Mutating an antibody Fv against a bacterial ThiamineS protein

The target was a bacterial ThiamineS protein: MVQITVKLFATLRNNRFKVDIREYPEGTTVLQVAEDLEIPEEELAITMVNGILLDVKHVLQDGDTLALFPPVGGG

The starting Fv, numbered sequentially along each chain, was: VH: QITLKESGPTLVKPTQTLTLTCTFSGFSIATDPPFASWIRQPPGKALEWLALILDEDENLNNPSLKSRLTVTKDTSKNQVVLTMTNMDPVDTATYYCARAKGSLYYGYWGQGTLVTVSS VL: DIQMTQSPSSLSTSVGDRVTITCRASQGISNKLAWYQQKPGKAPKLLIYEASRLQSGVASRFSGSGSGTDFTFTISSLQPEDVATYFCQQYYIGPATFGQGTKLEIK

In silico complex, binder last:
């Protein structure tokens, strides 16, 4: 099991949380965490791990901080 | 409509610190994340991504420029600020601020400001 | 860093011709590729994102295709106002990187 700090931003917080610490199996990807949180892939505009912009297929490690941002809203 | 405008000096001397400001109109960065980047273009060359500010505590600098860059926001003035230390003639470029539209592709650009670094 | 390589570096052709520009990434970037148009002294203009999706307000003669490492940008029928430099950008992983550009001219 790996322990991940998950940070959600903007509209992703709605009916969820700002920050939570969650446990996942070893080999879990960013996309799999989003799926667990019921966040559709189209709502993941920017994904960062430990302040580094990375792809949704990136494999998370114990102690990682994952930040998820939605698409920039209309205006 | 969303618009961006860069402001700052057009001439700096080598070793000086450059400070550029991007002013947003059409939305408030106090209520919406900036999702803004600084991007520069040396004359006749490719664009170079410098830095990204997503939210107050989330930013990312281009590793090739390491600690030379600082990006902050000033919500009271609706601005994002780039500070770049130890300027050199090779840093001469047009500097743009740009806002991401959906992911890190940029649908909103300022007009750009040419910064010349010369004695 | 992901290197983006464009071909050709310049192109001179006639009004009404089909224009094709390619962009190659040094590693797979899925469909996370954008195309921009830049005219002299102006900021870039976003034309295409997600490799093939046309930005709102952009003429339908512009199109894009590809996935992975090989991408193509097409102007179906060149117009006089299309004289510009065109370049690709990956946004798959940071830092975002840009192609060197293709300068398009009319004969």
């Amino acid at each position: 099991m790996v322990q991940i700090t998950v940070k959600l931003f903007a509209t992703l917080r709605n009916n969820r949380f700002k920050v939570d610490i969650r446990e996942y199996p070893e080999g879990t990807t960013v996309l799999q965490v989003a799926e667990d949180l019921e966040i559709p892939e189209e709502e993941l505009a920017i994904t960062m791990v430990n302040g580094i912009l990375l792809d949704v297929k990136h494999v998370l490690q114990d102690g990682d901080t994952l930040a998820l941002f939605p698409p920039v809203g209309g205006g | 409509q969303i618009t961006l405008k860069e402001s700052g000096p057009t001439l700096v001397k080598p070793t000086q610190t450059l400070t550029l400001t991007c002013t947003f109109s059409g939305f408030s960065i106090a209520t919406d994340p900036p999702f803004a980047s600084w991007i520069r273009q040396p004359p006749g060359k490719a664009l170079e991504w410098l830095a990204l500010i997503l939210d107050e505590d989330e930013n990312l600098n281009n590793p090739s420029l390491k600690s030379r860059l600082t990006v902050t926001k000033d919500t009271s003035k609706n601005q994002v600020v780039l500070t770049m230390t130890n300027m050199d003639p090779v840093d001469t470029a047009t500097y743009y601020c740009a806002r991401a539209k959906g992911s890190l592709y940029y649908g909103y650009w300022g007009q750009g400001t040419l910064v010349t670094v010369s004695s | 860093d992901i290197q983006m390589t464009q071909s050709p570096s310049s192109l001179s052709t006639s009004v009404g011709d089909r224009v094709t520009i390619t962009c190659r990434a040094s590693q797979g970037i899925s469909n996370k590729l954008a195309w921009y148009q830049q005219k002299p002294g102006k900021a870039p203009k976003l034309l295409i994102y997600e490799a093939s999706r046309l930005q709102s307000g952009v003429a339908s003669r512009f199109s894009g295709s590809g996935s992975g490492t090989d991408f193509t940008f097409t102007i179906s029928s060149l117009q006089p106002e299309d004289v510009a430099t065109y370049f690709c950008q990956q946004y798959y992983i940071g830092p975002a990187t840009f192609g060197q550009g293709t300068k398009l001219e009319i004969k």

All structures and effects on binding were computed predictions, not measurements.

The first candidate paired heavy-chain L60G with light-chain Y92I, and was predicted to leave binding about unchanged. Leu60 had only grazed the target's Met48, Gly51 and Leu53, so glycine had little to lose. Isoleucine still rested against target Asp55, but without the tyrosine's hydrogen bond, which seemed dispensable. The starting Fv remained the working design.

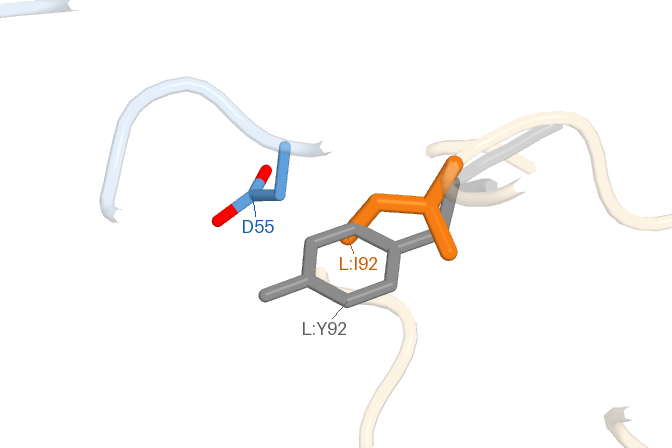
Light-chain Y92I beside target Asp55, with the old side chain gray, the new one orange and the target blue. Dashes in these pictures mark polar contacts in a single prediction; some don't hold up in repeat predictions, and the text doesn't count them.

Next came light-chain S30D, and the computed verdict was a tie. Serine had no steady contact. Aspartate formed a salt bridge with target Lys57 but also sat near the negative Asp55, so attraction and repulsion may have cancelled.

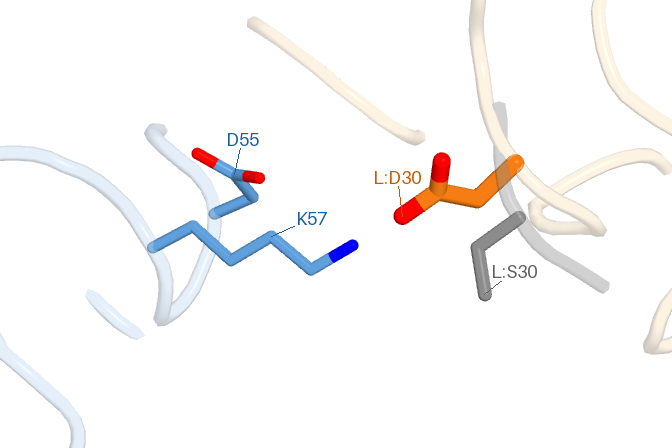
Light-chain S30D with target Asp55 and Lys57.

Heavy-chain F35Y, in CDR-H1, made the modelled binder no more or less sticky. Tyrosine kept the ring's contacts with target Phe69 and Val72, reached Ile46 and hydrogen-bonded to the backbone of Pro70. That bond perhaps only repaid the cost of taking a hydroxyl out of water.

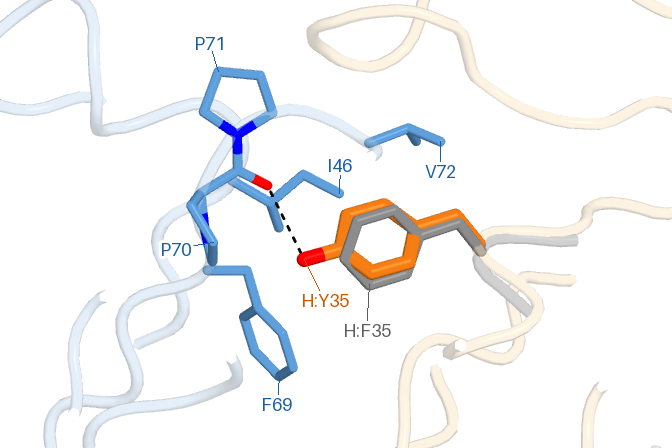
Heavy-chain F35Y with target Ile46, Phe69, Pro70 and Val72.

Against the working design, heavy-chain D55S was predicted to make little difference. Both residues lay against target Phe9, suggesting that this CDR-H2 contact did not need a charge.

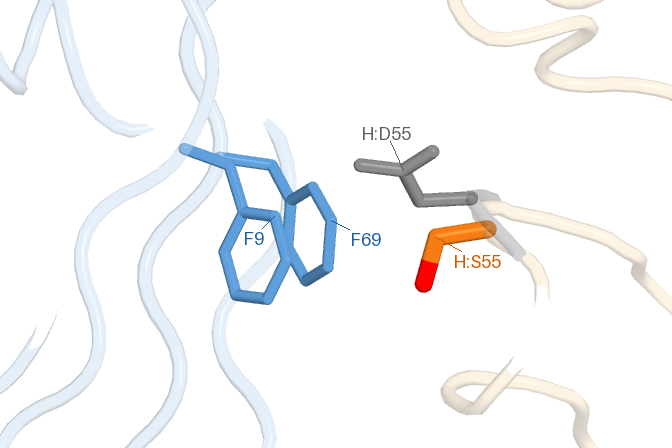
Heavy-chain D55S with target Phe9 and Phe69.

Next door, heavy-chain L54D came out far worse in the prediction. Leucine had nestled against the target's hydrophobic Ile46, Met48 and Phe69. With aspartate, the binder could not be placed reliably, probably because burying a charge on such a greasy patch is costly.

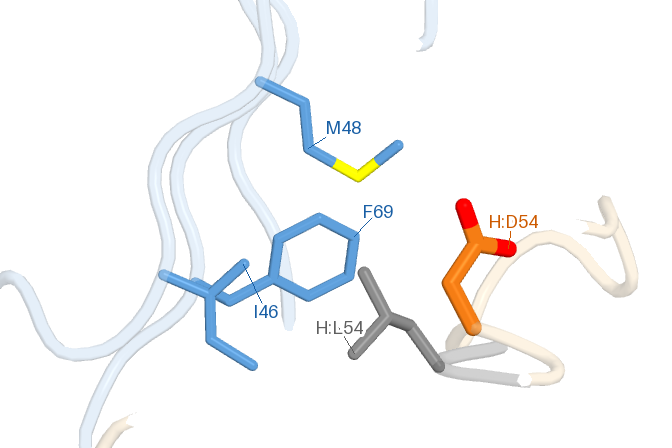
Heavy-chain L54D, laid onto the earlier design's pose, with target Ile46, Met48 and Phe69.

Heavy-chain G102W, in CDR-H3, made the modelled binder less sticky. Glycine had brushed target Ala45, Pro70, Pro71 and Val72, and the variant's placement was uncertain. The loop likely ran too close to the target to admit tryptophan.

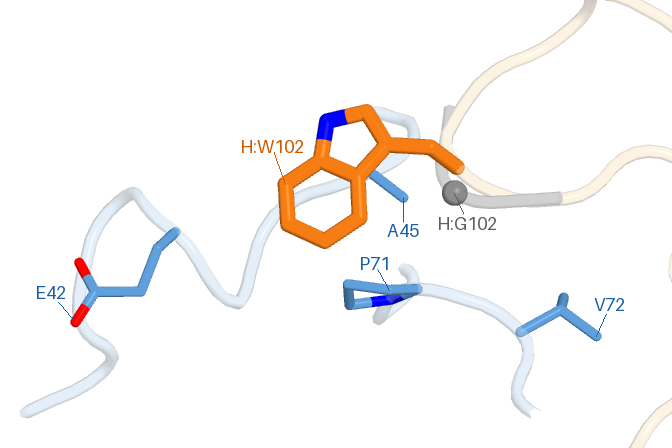
Heavy-chain G102W with target Glu42, Ala45, Pro71 and Val72.

Heavy-chain K101V was predicted to leave binding much as it was, and was set aside. Lysine's backbone had hydrogen-bonded to that of target Val72, whereas valine only skimmed that residue. The bond apparently mattered little here.

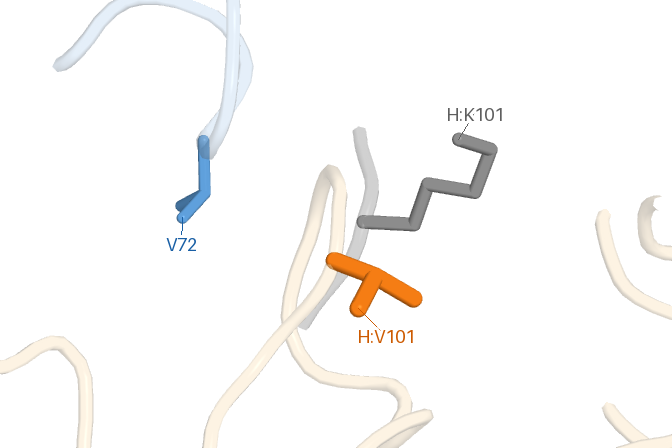
Heavy-chain K101V with target Val72.

For heavy-chain F35Y with light-chain A96L, the computed result was far better, and both entered the working design. Tyrosine again added target Ile46 to its contacts with Phe69 and Val72. In CDR-L3, leucine just reached target Leu53, where alanine had no steady contact, and elsewhere heavy-chain Glu56 settled against target Phe9. Since F35Y alone had been neutral, the gain seemed to need Leu96, by itself or with the tyrosine, though its faint contact hardly explained so large an effect.

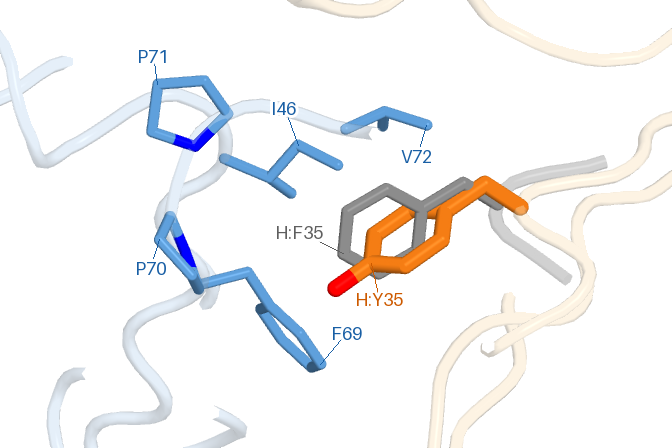
Heavy-chain F35Y with target Ile46, Phe69, Pro70 and Val72.

Heavy-chain E58I left the modelled binder about as sticky as the new working design. Isoleucine gave up the salt bridge to target Lys7, kept Phe9 and Phe69, and added Met48, plausibly an even trade of charge pairing for hydrophobic contact.

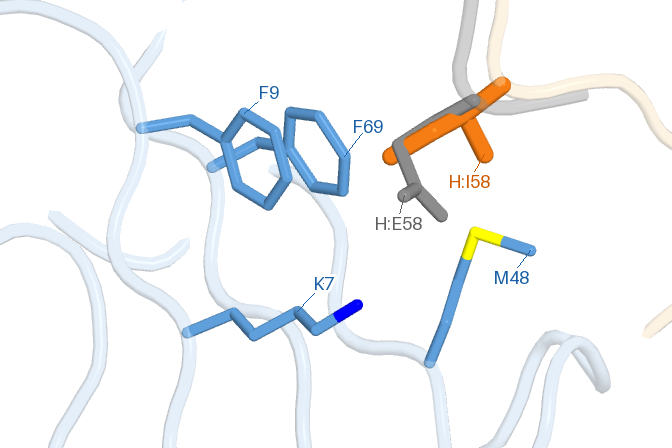
Heavy-chain E58I with target Lys7, Phe9, Met48 and Phe69.

Heavy-chain N59I was predicted to give an equivalent binder. Asparagine had merely grazed target Met48, and isoleucine found no lasting partner. Heavy-chain Leu54 also lost touch with target Ile46, at no evident cost.

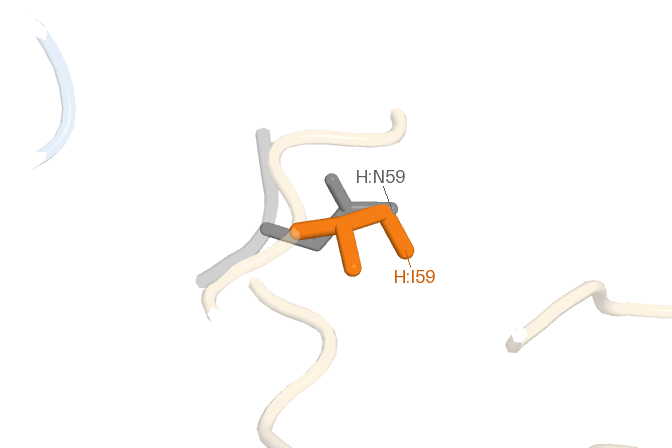
Heavy-chain N59I, with no target residue close enough to draw.

Heavy-chain E58Y with light-chain L96W came out far worse in the prediction. Tyrosine lost the salt bridge to target Lys7 while adding Met48 and Ala67, and tryptophan pressed on Met48 where leucine had brushed Leu53. The binder shifted, taking heavy-chain Asp55 and Glu56 off target Phe9 and breaking Glu56's salt bridge to target Arg13. Added bulk may have displaced it, but neither mutation could be blamed alone.

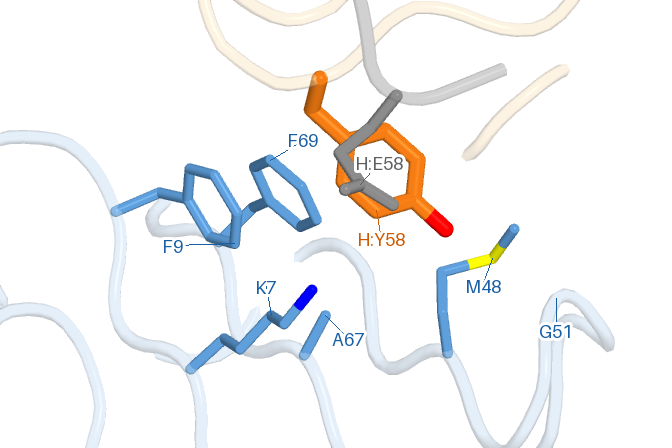
Heavy-chain E58Y with target Lys7, Phe9, Met48, Ala67 and Phe69.

Heavy-chain N59K with light-chain S30D made the modelled binder stickier, and both were carried forward. Lysine lightly touched target Gly51 as well as Met48, while heavy-chain Tyr35 let go of target Ile46. Asp30 again formed its salt bridge to target Lys57, now without the close approach to Asp55. That cleaner pairing may have helped, but S30D alone had been neutral earlier, so the credit stayed with the pair.

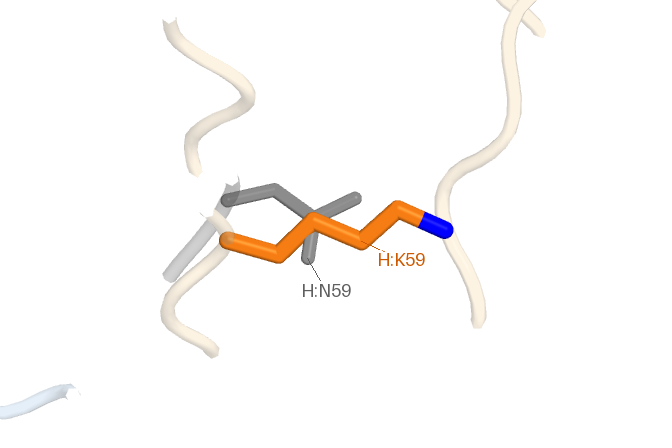
Heavy-chain N59K, with no target residue close enough to draw.

Against this working design, heavy-chain Y35L with heavy-chain L60F was predicted to give a far poorer binder. Leu35 kept target Val72 but lost Phe69, while Phe60 leaned more firmly on target Met48 and Gly51. Heavy-chain Glu56 left target Phe9, and heavy-chain Tyr108 lost its hydrogen bond to the backbone of target Gly75. Removing the ring at 35 was a plausible cause, as was crowding at 60.

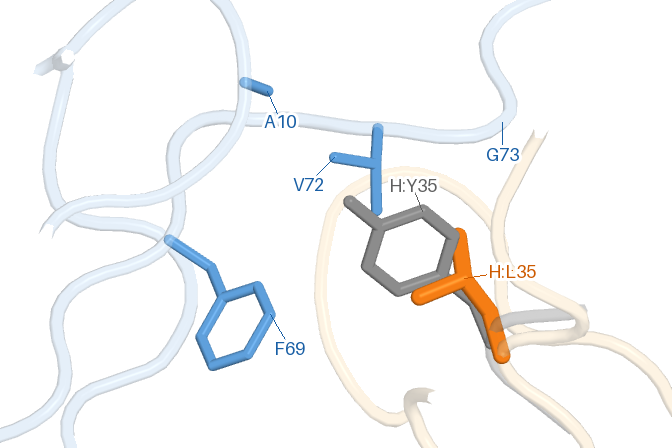
Heavy-chain Y35L with target Ala10, Phe69, Val72 and Gly73.

For heavy-chain E56I, the computed result was worse. Glutamate had rested on target Phe9 and formed a salt bridge with Arg13, and isoleucine held neither. Heavy-chain Asp55 also slipped off target Phe69, and Tyr108 lost its bond, suggesting that the glutamate helped seat the binder.

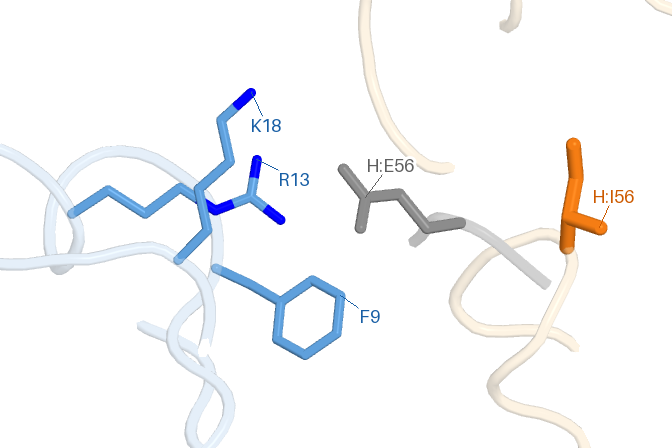
Heavy-chain E56I with target Phe9, Arg13 and Lys18.

Heavy-chain Y108N with light-chain L96W made the modelled binder far less sticky. Tyrosine had bonded to target Gly75 and leucine had grazed Leu53, but the variant had no dependable placement from which to read new contacts. Both candidates carrying Trp96 had now fared badly, which cast suspicion on its bulk without isolating it.

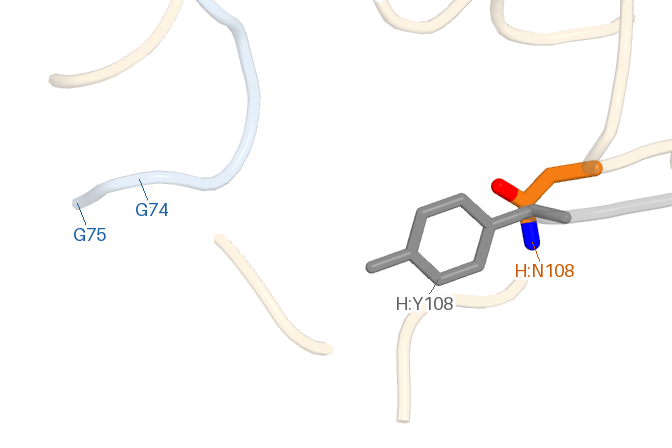
Heavy-chain Y108N with target Gly74 and Gly75.

Heavy-chain R99Q was predicted to leave a far poorer binder. Arginine had only brushed target Val72 and Gly73, and glutamine still brushed Val72, so direct contacts did not explain the drop. Farther off, heavy-chain Asp55 and Glu56 came away from target Phe9, hinting that the arginine supported the shape of the binding site.

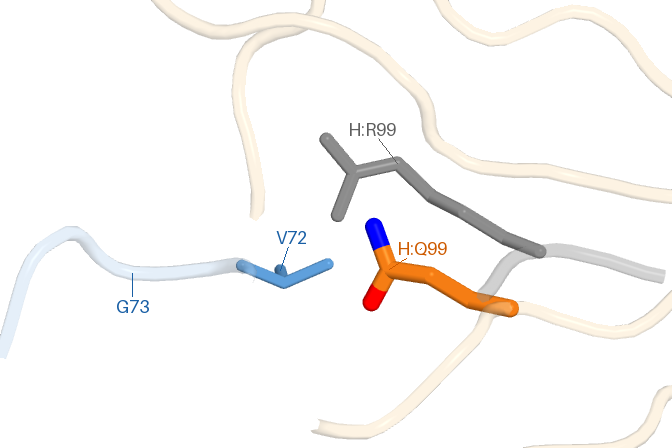
Heavy-chain R99Q with target Val72 and Gly73.

Heavy-chain D55V with heavy-chain A100W came out far worse in the prediction. Valine kept aspartate's contacts with target Phe9 and Phe69. Tryptophan lay against target Ile46 and Val72, where alanine had only skimmed Val72, but heavy-chain Tyr35 lost target Phe69 and Tyr108 lost its bond. The large ring may have crowded its neighbours, though the valine could not be cleared.

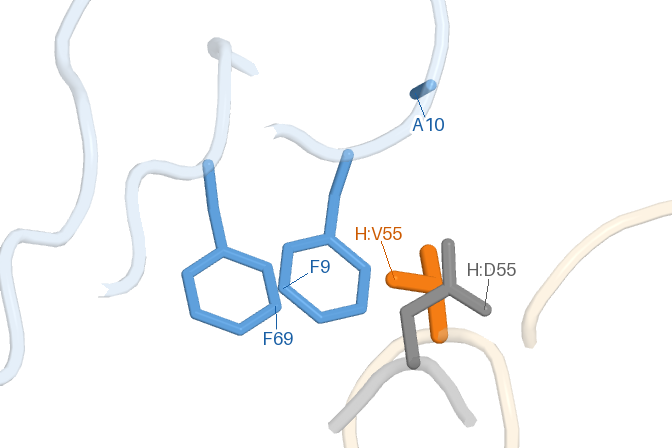
Heavy-chain D55V with target Phe9, Ala10 and Phe69.

Heavy-chain K101V, tried on the current working design, made the modelled binder stickier and was kept. Here lysine had hydrogen-bonded to the backbone of target Gly75. Valine only grazed Val72, and heavy-chain Tyr108 also lost its bond to Gly75, so the contacts did not explain the gain. The same mutation had been neutral before, and its value evidently depended on the surrounding sequence.

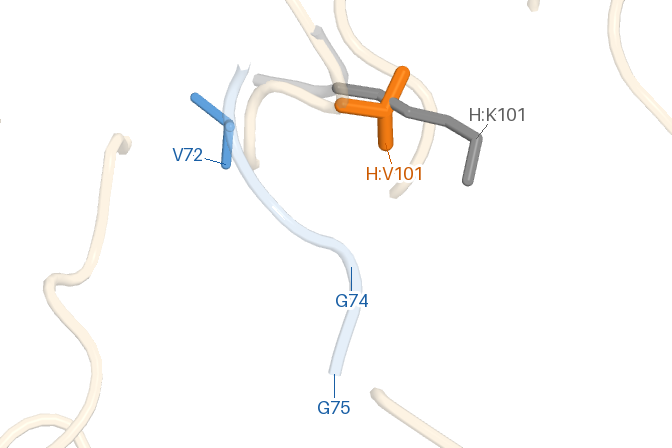
Heavy-chain K101V with target Val72, Gly74 and Gly75.

That candidate was the best overall, predicted to bind far better than the start. It carried heavy-chain F35Y, N59K and K101V with light-chain S30D and A96L: VH: QITLKESGPTLVKPTQTLTLTCTFSGFSIATDPPYASWIRQPPGKALEWLALILDEDEKLNNPSLKSRLTVTKDTSKNQVVLTMTNMDPVDTATYYCARAVGSLYYGYWGQGTLVTVSS VL: DIQMTQSPSSLSTSVGDRVTITCRASQGIDNKLAWYQQKPGKAPKLLIYEASRLQSGVASRFSGSGSGTDFTFTISSLQPEDVATYFCQQYYIGPLTFGQGTKLEIK

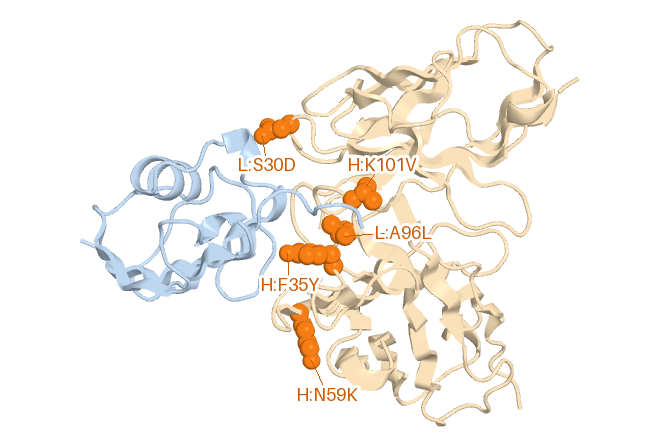
The final complex, with the target pale blue, the binder pale orange and side chains that differ from the start as orange spheres.

So what did this target want? The predictions favored hydrophobic cover for its Ile46, Leu53, Phe69 and Val72, supplied by an aromatic ring at heavy-chain 35 and leucines at heavy-chain 54 and 104. Around that core they favored acidic partners for its basic residues: heavy-chain Glu56 for Arg13, light-chain Asp30 for Lys57 and heavy-chain Glu58 for Lys7, although isoleucine served as well at 58. Heavy-chain Gly102 and Ser103 and light-chain Gly94 added hydrogen bonds to the target's backbone.

The predictions also favored some residues that scarcely met the target: heavy-chain Arg99 and, in the combinations tried, heavy-chain Lys59 and Val101 and light-chain Leu96. They argued against a negative charge at heavy-chain 54, losing the acid at heavy-chain 56 and bulk at heavy-chain 102. Less certainly, since these came only in pairs, they disfavored tryptophan at heavy-chain 100 or light-chain 96, even where it added contacts.